User: The target is the large ribosomal subunit protein uL23 from Bacteroidota, and the binder is an antibody Fv.
Target sequence: MSTLKKPIVTEKATGLNEKGQYVFEVERTANKVQIKKEIEQIYGVTVTGISTIRTNGKLKSKSTKTGQVTGRRPHGKKAVVTVKEGDVIDFYNGI
Starting heavy-chain and light-chain sequences: VH: QVQLQQSGAELVKPGASVKLSCKASGYDFTGYKMYWVKQRPGQGLEWIGEINPKNGKTNFNEKFKSKATLTVDKSSSTAYMQLSSLTSEDSAVYYCTRGRVMGYWGQGTLVTVSA VL: DIQMTQSPASLSVSVGETVTITCRASENIYDFLAWYQQKQGKSPQLLVYAASSLADGVPSRFSGSGSGTQYSLKINSLQSEDFGSYYCQHNYLLSFTFGGGTKLEIK

Backbone model:
């Protein structure tokens, strides 16, 4: 169904928008075919390329009666989506 | 600074067509999609469609695909919507708005379809 | 298409009261939700985007919340200038849908 979580609008990610590249947080199980289909359906653009990047979960430490327990939050996934020349994704830019 | 100035009110006959304009200023016209919204008197808002001014690509609400035509003129930073085969159901205020999150709105153009 | 059910359709309240308007989507819209205010005779104006982010210049007495299919706009300590109509709108997928609106009137 939906594999997109949210657009990533950090200063670094927004700088890619001028090059037709857009960064999204996606479901860890998402594949490129699913991501392309959803981006094209949601934003009405033509996707010409996708790179996916696994992100490490944030380390967490918790003190218990028996000692410190260290764990990692679940891994995430980012997608860098390249769109056809001239296409624009205009989610939160210029608000 | 961002401004969307729409054309004046229209009084038209059934069966005719009308072309509404939306002149943009204060920003890079080709960097943002333009959206059109309908509001009948005393009613809510309906999204009509969108146009990418850079390449002219459009997407429409299915209800309006055969009713509305969207175009742009980059040299004048102006978006246009033509409404065809007008009926009384097309009497409404029509807004242009910039961006998928509609942060900037034109003042609206009243279209009245009357015999 | 995703249907947006907004409630209540109208509300009569006094200045100083707190108001909550709700909006339900027929399926998950993943926080792709905006709220607009429209004063009589004026264009709509953006209040909230991304479910909970206030647009520039919007007083802090307004707040948006919710996730999934259930979203709310809250107005704390109503002012006289807050009366008018309010609309939610999803901008998930290509086909956008507005809620039916809530008319906020002086009691």
């Amino acid at each position: 169904m939906s594999t997109l979580k949210k657009p990533i609008v950090t200063e670094k990610a927004t700088g890619l928008n001028e090059k037709g590249q857009y960064v999204f947080e996606v479901e860890r199980t998402a594949n490129k075919v699913q991501i392309k289909k959803e981006i094209e359906q949601i934003y009405g653009v033509t996707v010409t390329g996708i790179s996916t990047i696994r992100t490490n979960g944030k380390l967490k430490s918790k003190s218990t009666k028996t000692g410190q327990v260290t764990g990692r939050r679940p891994h995430g996934k980012k997608a860098v989506v390249t769109v056809k020349e001239g296409d624009v994704i205009d989610f939160y830019n210029g608000i | 600074q961002v401004q969307l100035q729409q054309s004046g009110a229209e009084l038209v006959k059934p069966g005719a067509s009308v072309k509404l304009s939306c002149k943009a200023s204060g920003y890079d016209f080709t960097g943002y999609k333009m959206y059109w919204v309908k509001q009948r008197p005393g009613q809510g808002l309906e999204w009509i469609g969108e146009i990418n001014p850079k390449n002219g690509k459009t997407n429409f609400n299915e209800k309006f695909k055969s009713k509305a035509t969207l175009t742009v003129d980059k040299s004048s930073s102006t978006a246009y919507m033509q409404l065809s085969s007008l009926t009384s159901e097309d009497s409404a205020v029509y807004y242009c708005t910039r961006g998928r999150v509609m942060g900037y709105w034109g003042q609206g153009t009243l279209v009245t379809v009357s015999a | 298409d995703i249907q947006m059910t907004q409630s209540p359709a109208s509300l009569s309240v006094s200045v100083g009261e707190t108001v909550t308007i709700t909006c339900r989507a027929s399926e998950n819209i993943y926080d792709f939700l905006a709220w607009y205010q429209q004063k009589q005779g004026k264009s709509p104006q953006l209040l909230v985007y991304a479910a909970s982010s206030l647009a520039d210049g919007v007083p802090s007495r307004f707040s948006g919340s919710g996730s999934g299919t259930q979203y709310s706009l809250k107005i704390n300590s109503l002012q006289s200038e807050d009366f008018g109509s309010y609309y939610c709108q999803h901008n998930y997928l290509l086909s956008f849908t507005f809620g039916g609106g809530t008319k906020l009137e002086i009691k």
Every structure here, and every gain, loss or tie, is a computed estimate, not a measurement.

User: With each chain numbered sequentially, the first trial pairs heavy-chain R100H, in CDR-H3, with light-chain A50I, in CDR-L2. Does this pair reduce binding to the target?

Expert: Yes, it is predicted to reduce it, so the starting design remains the incumbent. There, the heavy-chain R100 side chain hydrogen-bonds to the backbone of target I42 and rests against target I42, Y43 and D90, while light-chain A50 sits on target Y92. Neither replacement is placed reliably. Histidine is shorter and less positively charged than arginine, which may matter beside acidic D90, but the two mutations can't be separated.

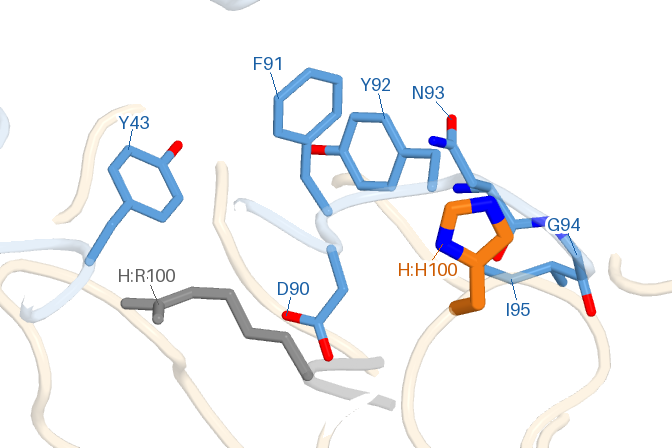
Heavy-chain R100H laid onto the earlier pose (old side chain gray, new orange, target blue), with target Y43 and D90 through I95 drawn. Throughout, dashed lines are the polar contacts of just the one model drawn; the text goes by what most predictions agree on, which may be fewer bonds.

User: Characterise the effect of heavy-chain K33P, in CDR-H1, on binding to the target.

Expert: Unfavourable: binding is predicted to suffer badly, and the incumbent stays. K33 lies against target D90, bonds to it through its own backbone, and reaches the backbone of target Y43 with its side chain. The model gives P33 no dependable position. Proline has no positive charge to set beside D90, a likely part of the loss.

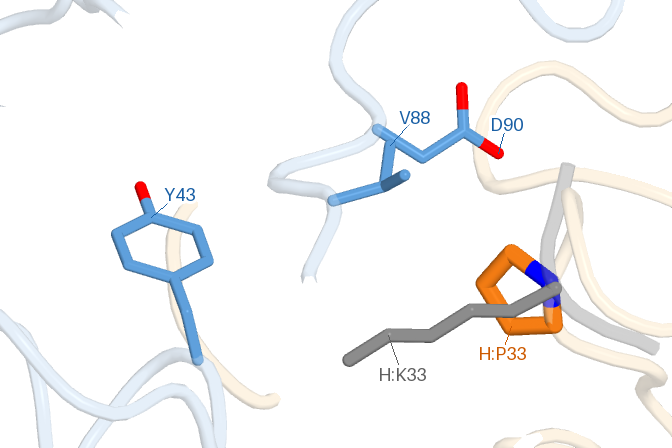
Heavy-chain K33P, with target Y43, V88 and D90 drawn.

User: How does the variant with heavy-chain Y35L, in CDR-H1, and V101I, in CDR-H3, compare with the incumbent in its affinity for the target?

Expert: It is predicted to fall far short, so nothing carries forward. In the incumbent, Y35 hydrogen-bonds to target D90, and V101 sits against target Y92 and I95. Neither new side chain is modelled with confidence. Leucine can't form a side-chain hydrogen bond, whereas V101I keeps a greasy residue, so Y35L looks the likelier culprit. No trial tests either alone.

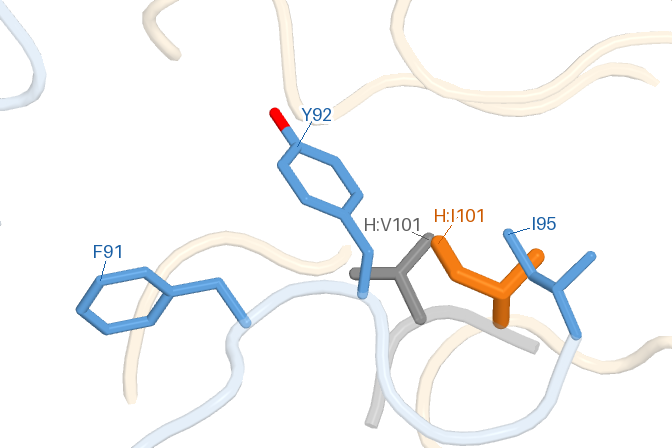
Heavy-chain V101I, with target F91, Y92 and I95 drawn.

User: Does heavy-chain R100W reduce binding to the target?

Expert: Yes, by a large predicted margin, and the incumbent keeps its arginine. This time R100 is changed alone. Its side-chain bond to the I42 backbone and its contacts with target I42, Y43 and D90 have no reliable counterpart in the variant. Tryptophan is large and aromatic but uncharged, so bulk probably doesn't replace arginine's charge here.

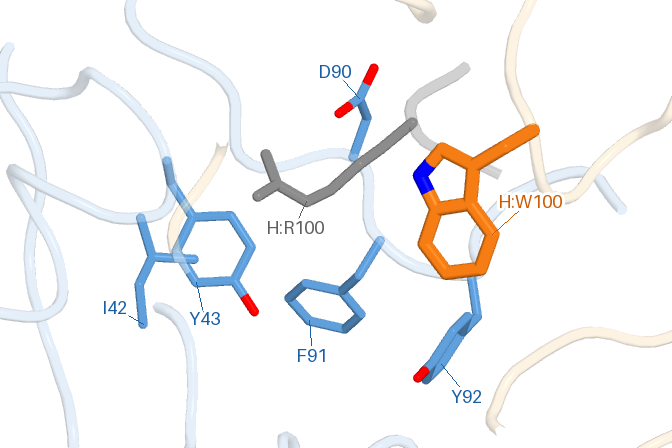
Heavy-chain R100W laid onto the earlier pose, with target I42, Y43, D90, F91 and Y92 drawn.

User: Characterise the effect of light-chain Y30Q, in CDR-L1, together with light-chain Y92L, in CDR-L3.

Expert: Neutral: predicted binding is about unaltered, and the incumbent is kept. Y30 rests on target S2 and light-chain Y92 on target I42. Afterwards Q30 only grazes target S2 and L4, and L92 makes just slight contact with I42. Those two tyrosine contacts therefore seem to contribute little, though opposing effects could cancel.

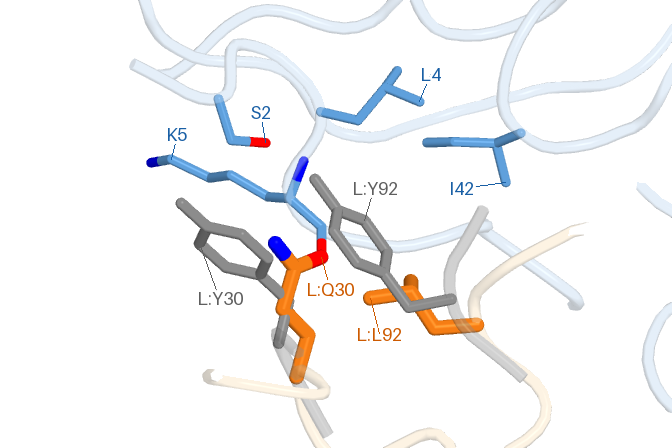
Light-chain Y30Q and Y92L, with target S2, L4, K5 and I42 drawn.

User: How does the variant with heavy-chain K33V and G99R, the latter in CDR-H3, compare with the incumbent?

Expert: Its affinity is predicted to be far lower, so the incumbent stands. K33 makes the contacts with target Y43 and D90 described earlier; G99 merely grazes D90. Neither substitute has a trustworthy position. Valine removes the positive charge at 33, and the arginine introduced at 99 evidently doesn't make up for it, although its own effect is unknown.

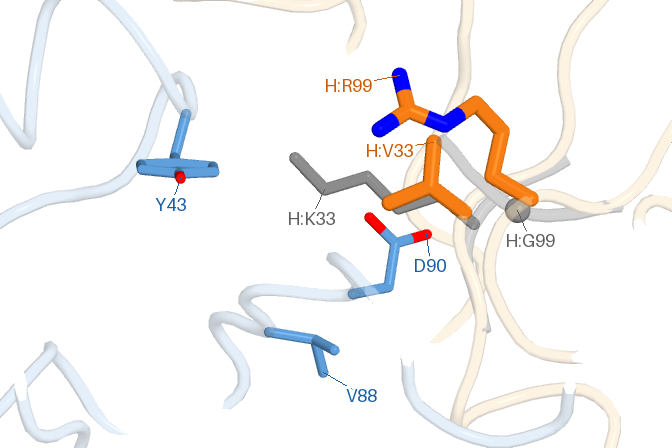
Heavy-chain K33V and G99R laid onto the earlier pose, with target Y43, V88 and D90 drawn.

User: Does heavy-chain K54D, in CDR-H2, reduce binding to the target?

Expert: Yes, it is predicted to reduce it greatly, and the incumbent is retained. K54 lies on target G86, next to acidic D87 in the target sequence. The model can't settle where D54 goes. Swapping a positive charge for a negative one near D87 probably creates repulsion.

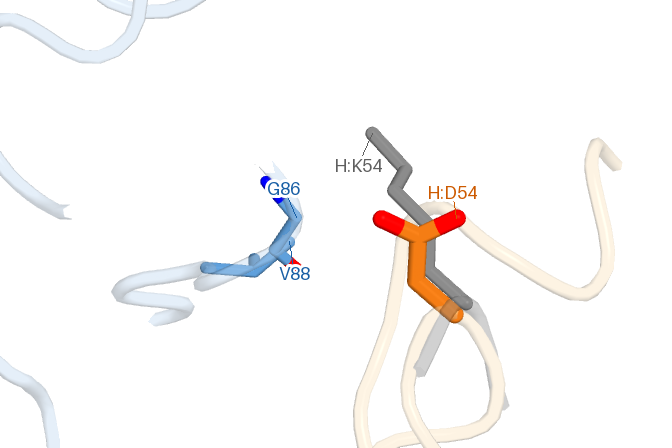
Heavy-chain K54D laid onto the earlier pose, with target G86 and V88 drawn.

User: Characterise the effect of heavy-chain K33Q combined with heavy-chain Y104S, in CDR-H3.

Expert: Unfavourable: a severe loss of binding is predicted, and the incumbent is unchanged. K33 has its usual contacts with target Y43 and D90, while Y104 only skims target G94 and I95. Both new residues are poorly resolved in the model. Glutamine is polar but uncharged, so polarity alone may not serve at 33; the share due to Y104S is unclear.

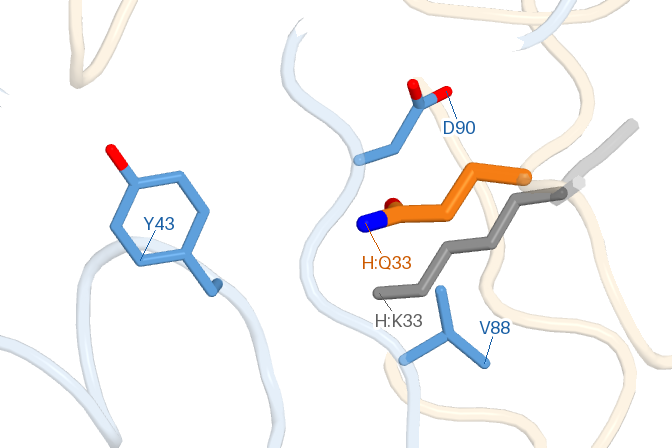
Heavy-chain K33Q, with target Y43, V88 and D90 drawn.

User: How does the variant carrying heavy-chain R100Y and light-chain Y92R compare with the incumbent in affinity?

Expert: It is predicted to bind less well, so the incumbent remains. Heavy-chain Y100 rests on target D90 and F91 but loses arginine's bond to the I42 backbone. Light-chain R92 gives up its place on I42 and hydrogen-bonds to target S2 and the backbone of target L4. Those new bonds don't appear to compensate, though the pair hides each mutation's share.

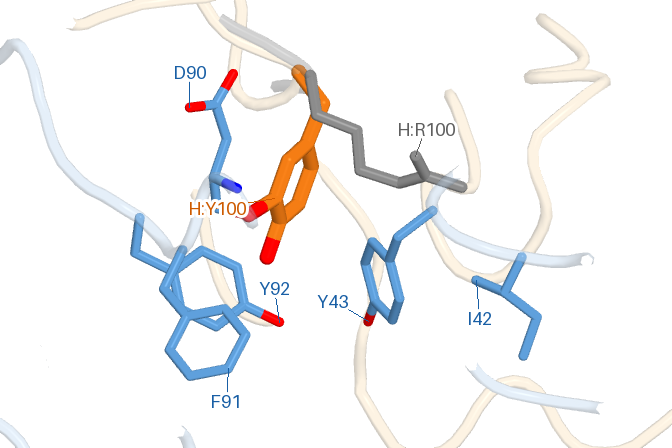
Heavy-chain R100Y, with target I42, Y43, D90, F91 and Y92 drawn.

User: Does heavy-chain K33M reduce binding to the target?

Expert: Yes, heavily, according to the prediction, and K33 stays in the incumbent. Methionine is also a long, flexible side chain, but it is uncharged, and the model finds it no secure position near target Y43 and D90. Length without positive charge is probably not enough beside D90.

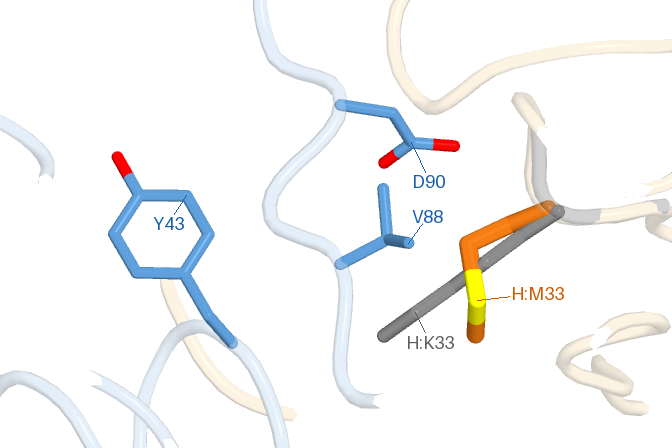
Heavy-chain K33M laid onto the earlier pose, with target Y43, V88 and D90 drawn.

User: Characterise the effect of heavy-chain N52D, in CDR-H2, on binding to the target.

Expert: Unfavourable: binding is predicted to weaken, and the incumbent holds its place. The N52 side chain hydrogen-bonds to the backbone of target G86. D52 is similar in size but negatively charged, and its placement is uncertain. Repulsion from nearby target D87 is a plausible reason.

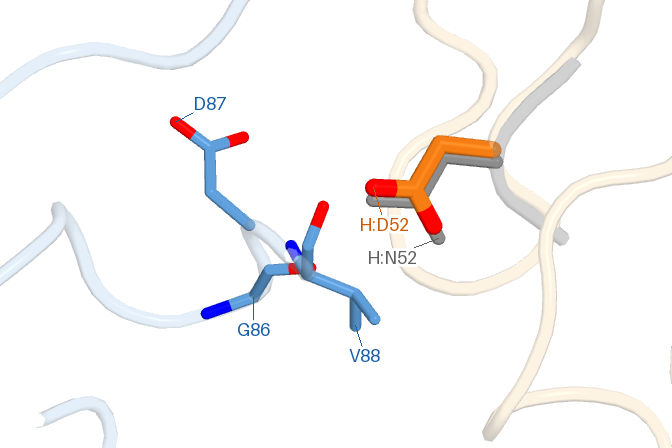
Heavy-chain N52D laid onto the earlier pose, with target G86, D87 and V88 drawn.

User: How does the variant with heavy-chain T30V, in CDR-H1, and G99E, in CDR-H3, compare with the incumbent?

Expert: It is predicted to be much the weaker binder, so the incumbent stays. Both original residues make only glancing contact, T30 with target V88 and G99 with target D90. Neither replacement is positioned with confidence. Glutamate would bring a negative charge close to acidic D90, which may explain the loss, but T30V can't be cleared.

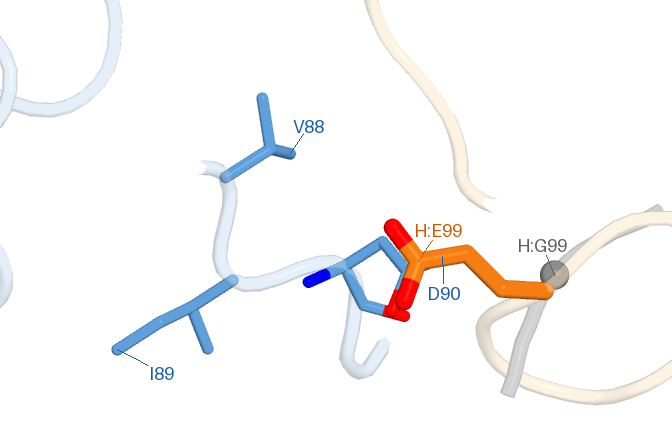
Heavy-chain G99E laid onto the earlier pose, with target V88, I89 and D90 drawn.

User: Does heavy-chain N59W, in CDR-H2, with light-chain L93F, in CDR-L3, reduce binding to the target?

Expert: No, predicted binding holds at about the same level, and the incumbent is kept. Residue 59 has no lasting target contact before or after, and F93 stays on target I42 as L93 did. Elsewhere, light-chain L94 gains a backbone-to-backbone bond with I42, while heavy-chain K33 loses its side-chain bond to the Y43 backbone. These shifts may offset each other.

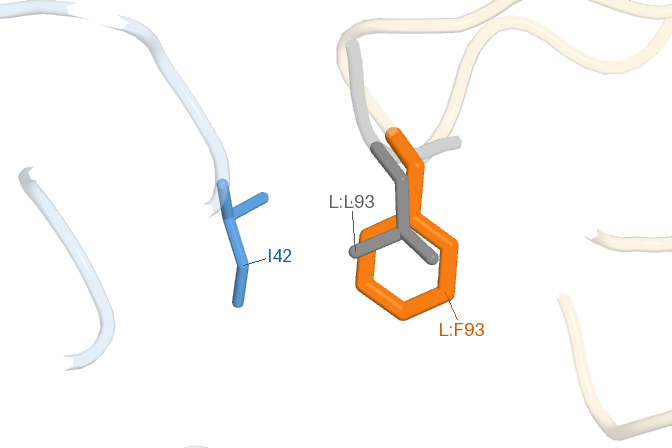
Light-chain L93F, with the old binder laid onto the new pose and target I42 drawn.

User: Characterise the effect of heavy-chain R98F with Y104V, both in CDR-H3.

Expert: Favourable: binding is predicted to improve, and this variant becomes the incumbent. The R98 side chain had bonded to the backbone of target G94. F98 instead rests on target N93 and I95 and bonds to N93 through its own backbone; V104 just brushes N93. The gain comes despite losing the salt bridge from heavy-chain K57 to target D87, and the I95 contacts of heavy-chain V101 and light-chain Y49. Phenylalanine's greasy contact with I95 may help, but the pair shares the credit.

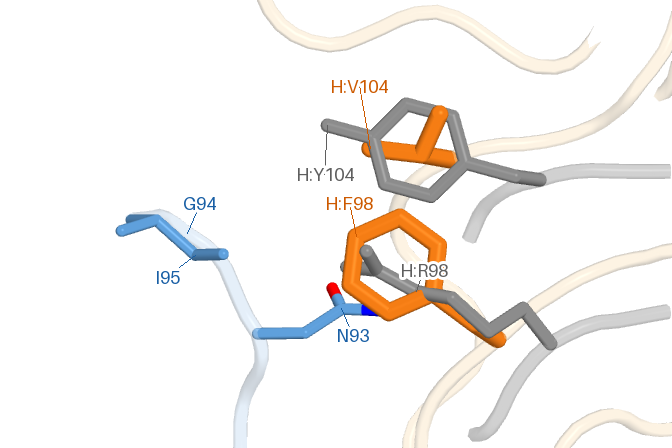
Heavy-chain R98F and Y104V, with target N93, G94 and I95 drawn.

User: How does the light-chain L94M variant, changed in CDR-L3, compare with the new incumbent in affinity?

Expert: It is predicted to outperform it, and L94M is carried forward. L94 sits on target Y43 and G44; M94 covers those and I42 too. The longer, still hydrophobic side chain probably suits this patch. Light-chain Y30 loses its contact with target S2, apparently at little cost.

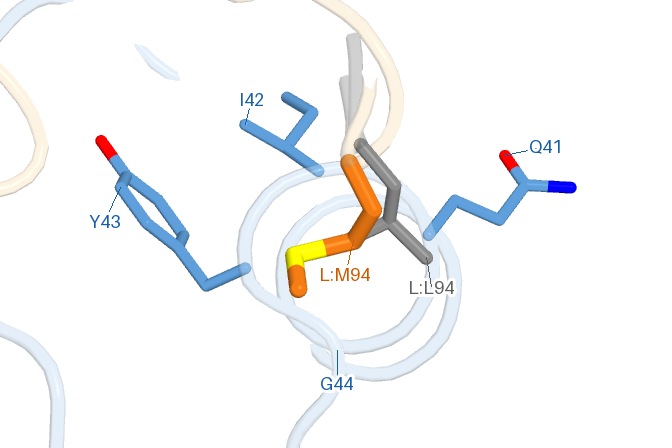
Light-chain L94M, with target Q41, I42, Y43 and G44 drawn.

User: Does heavy-chain V104R, in CDR-H3, with light-chain Y30F, in CDR-L1, reduce binding to the target?

Expert: No, it is predicted to increase it, and the pair enters the incumbent. Yet the listed contacts don't change: residue 104 rests on target I95 and light-chain residue 30 on target M1, before and after. They don't explain the gain, nor show which mutation supplies it.

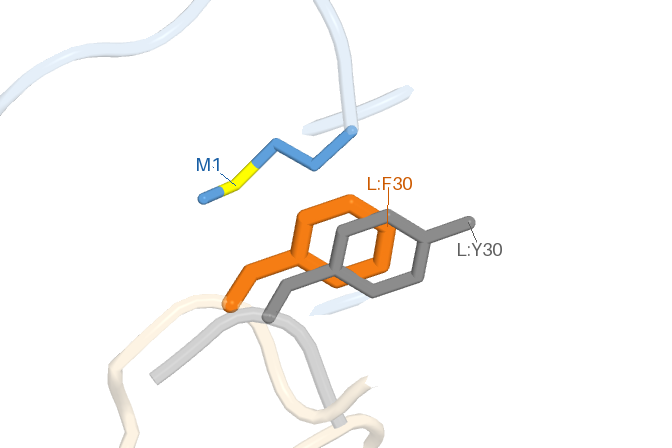
Light-chain Y30F, with target M1 drawn.

User: Characterise the effect of heavy-chain R100Y, now on its own in the current incumbent.

Expert: Unfavourable: a large loss is predicted, and R100 stays. Y100 still lies against target Y43 and D90 and keeps backbone bonding to D90. What disappears is arginine's side-chain bond to the backbone of target I42. That loss, along with the positive charge, is the likely reason.

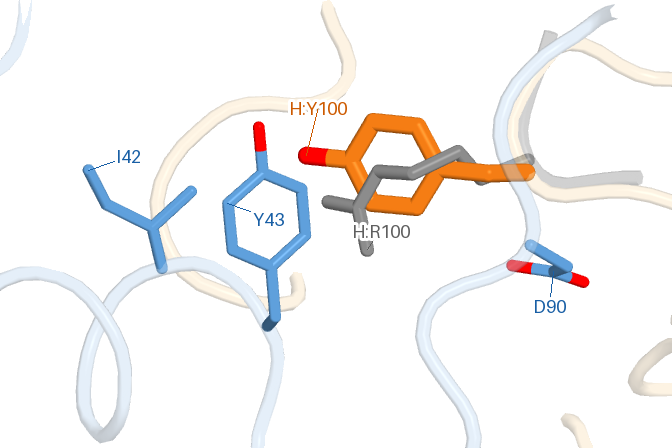
Heavy-chain R100Y, with target I42, Y43 and D90 drawn.

User: How does the heavy-chain R104K variant compare with the incumbent?

Expert: It is predicted to match it closely, so R104 is retained. Lysine, like arginine, is long and positively charged, and it keeps the same contact with target I95. Either basic residue seems acceptable here.

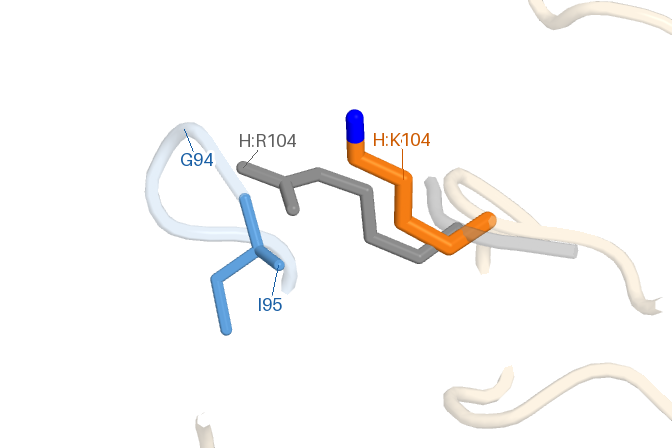
Heavy-chain R104K, with target G94 and I95 drawn.

User: Which design finishes as the overall best?

Expert: The one that first carried V104R and Y30F. Relative to the start it has heavy-chain R98F and Y104R and light-chain Y30F and L94M, and it is predicted to bind far better, with an interface modelled at moderate confidence.
Final heavy-chain and light-chain sequences: VH: QVQLQQSGAELVKPGASVKLSCKASGYDFTGYKMYWVKQRPGQGLEWIGEINPKNGKTNFNEKFKSKATLTVDKSSSTAYMQLSSLTSEDSAVYYCTFGRVMGRWGQGTLVTVSA VL: DIQMTQSPASLSVSVGETVTITCRASENIFDFLAWYQQKQGKSPQLLVYAASSLADGVPSRFSGSGSGTQYSLKINSLQSEDFGSYYCQHNYLMSFTFGGGTKLEIK

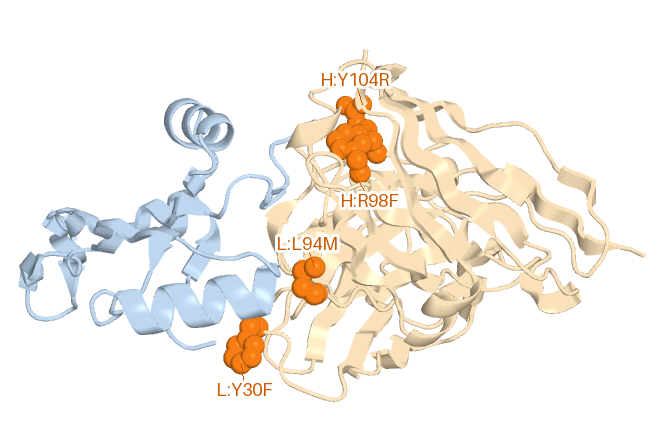
The whole final complex, target pale blue and binder pale orange, with side chains that differ from the start as orange spheres.

User: What does this target want from a binder?

Expert: The predictions favor positive charge facing target D90. Heavy-chain K33 fares badly as proline or methionine alone, and in pairs as valine or glutamine. Its side-chain bond to Y43 seems less vital, since it is lost in one neutral trial and absent from the final model. Heavy-chain R100 is equally demanding: tryptophan and tyrosine each fail alone, so contact with Y43 and D90 doesn't replace arginine's reach to the I42 backbone. Heavy-chain Y35 is best kept for its bond to D90, though it was tested only in a pair.

Around target G86 and D87, keep heavy-chain N52 and K54 and avoid acidic replacements; glutamate at heavy-chain 99 is also suspect.

Along target I42 to G44 and at I95, hydrophobic contact is favored. Methionine at light-chain 94 has the clearest support, while phenylalanine at heavy-chain 98 is promising but was tested only alongside Y104V. Heavy-chain 104 accepts arginine or lysine alike. Light-chain 30, 92 and 93 look more tolerant, judging by paired changes, so they offer room to explore.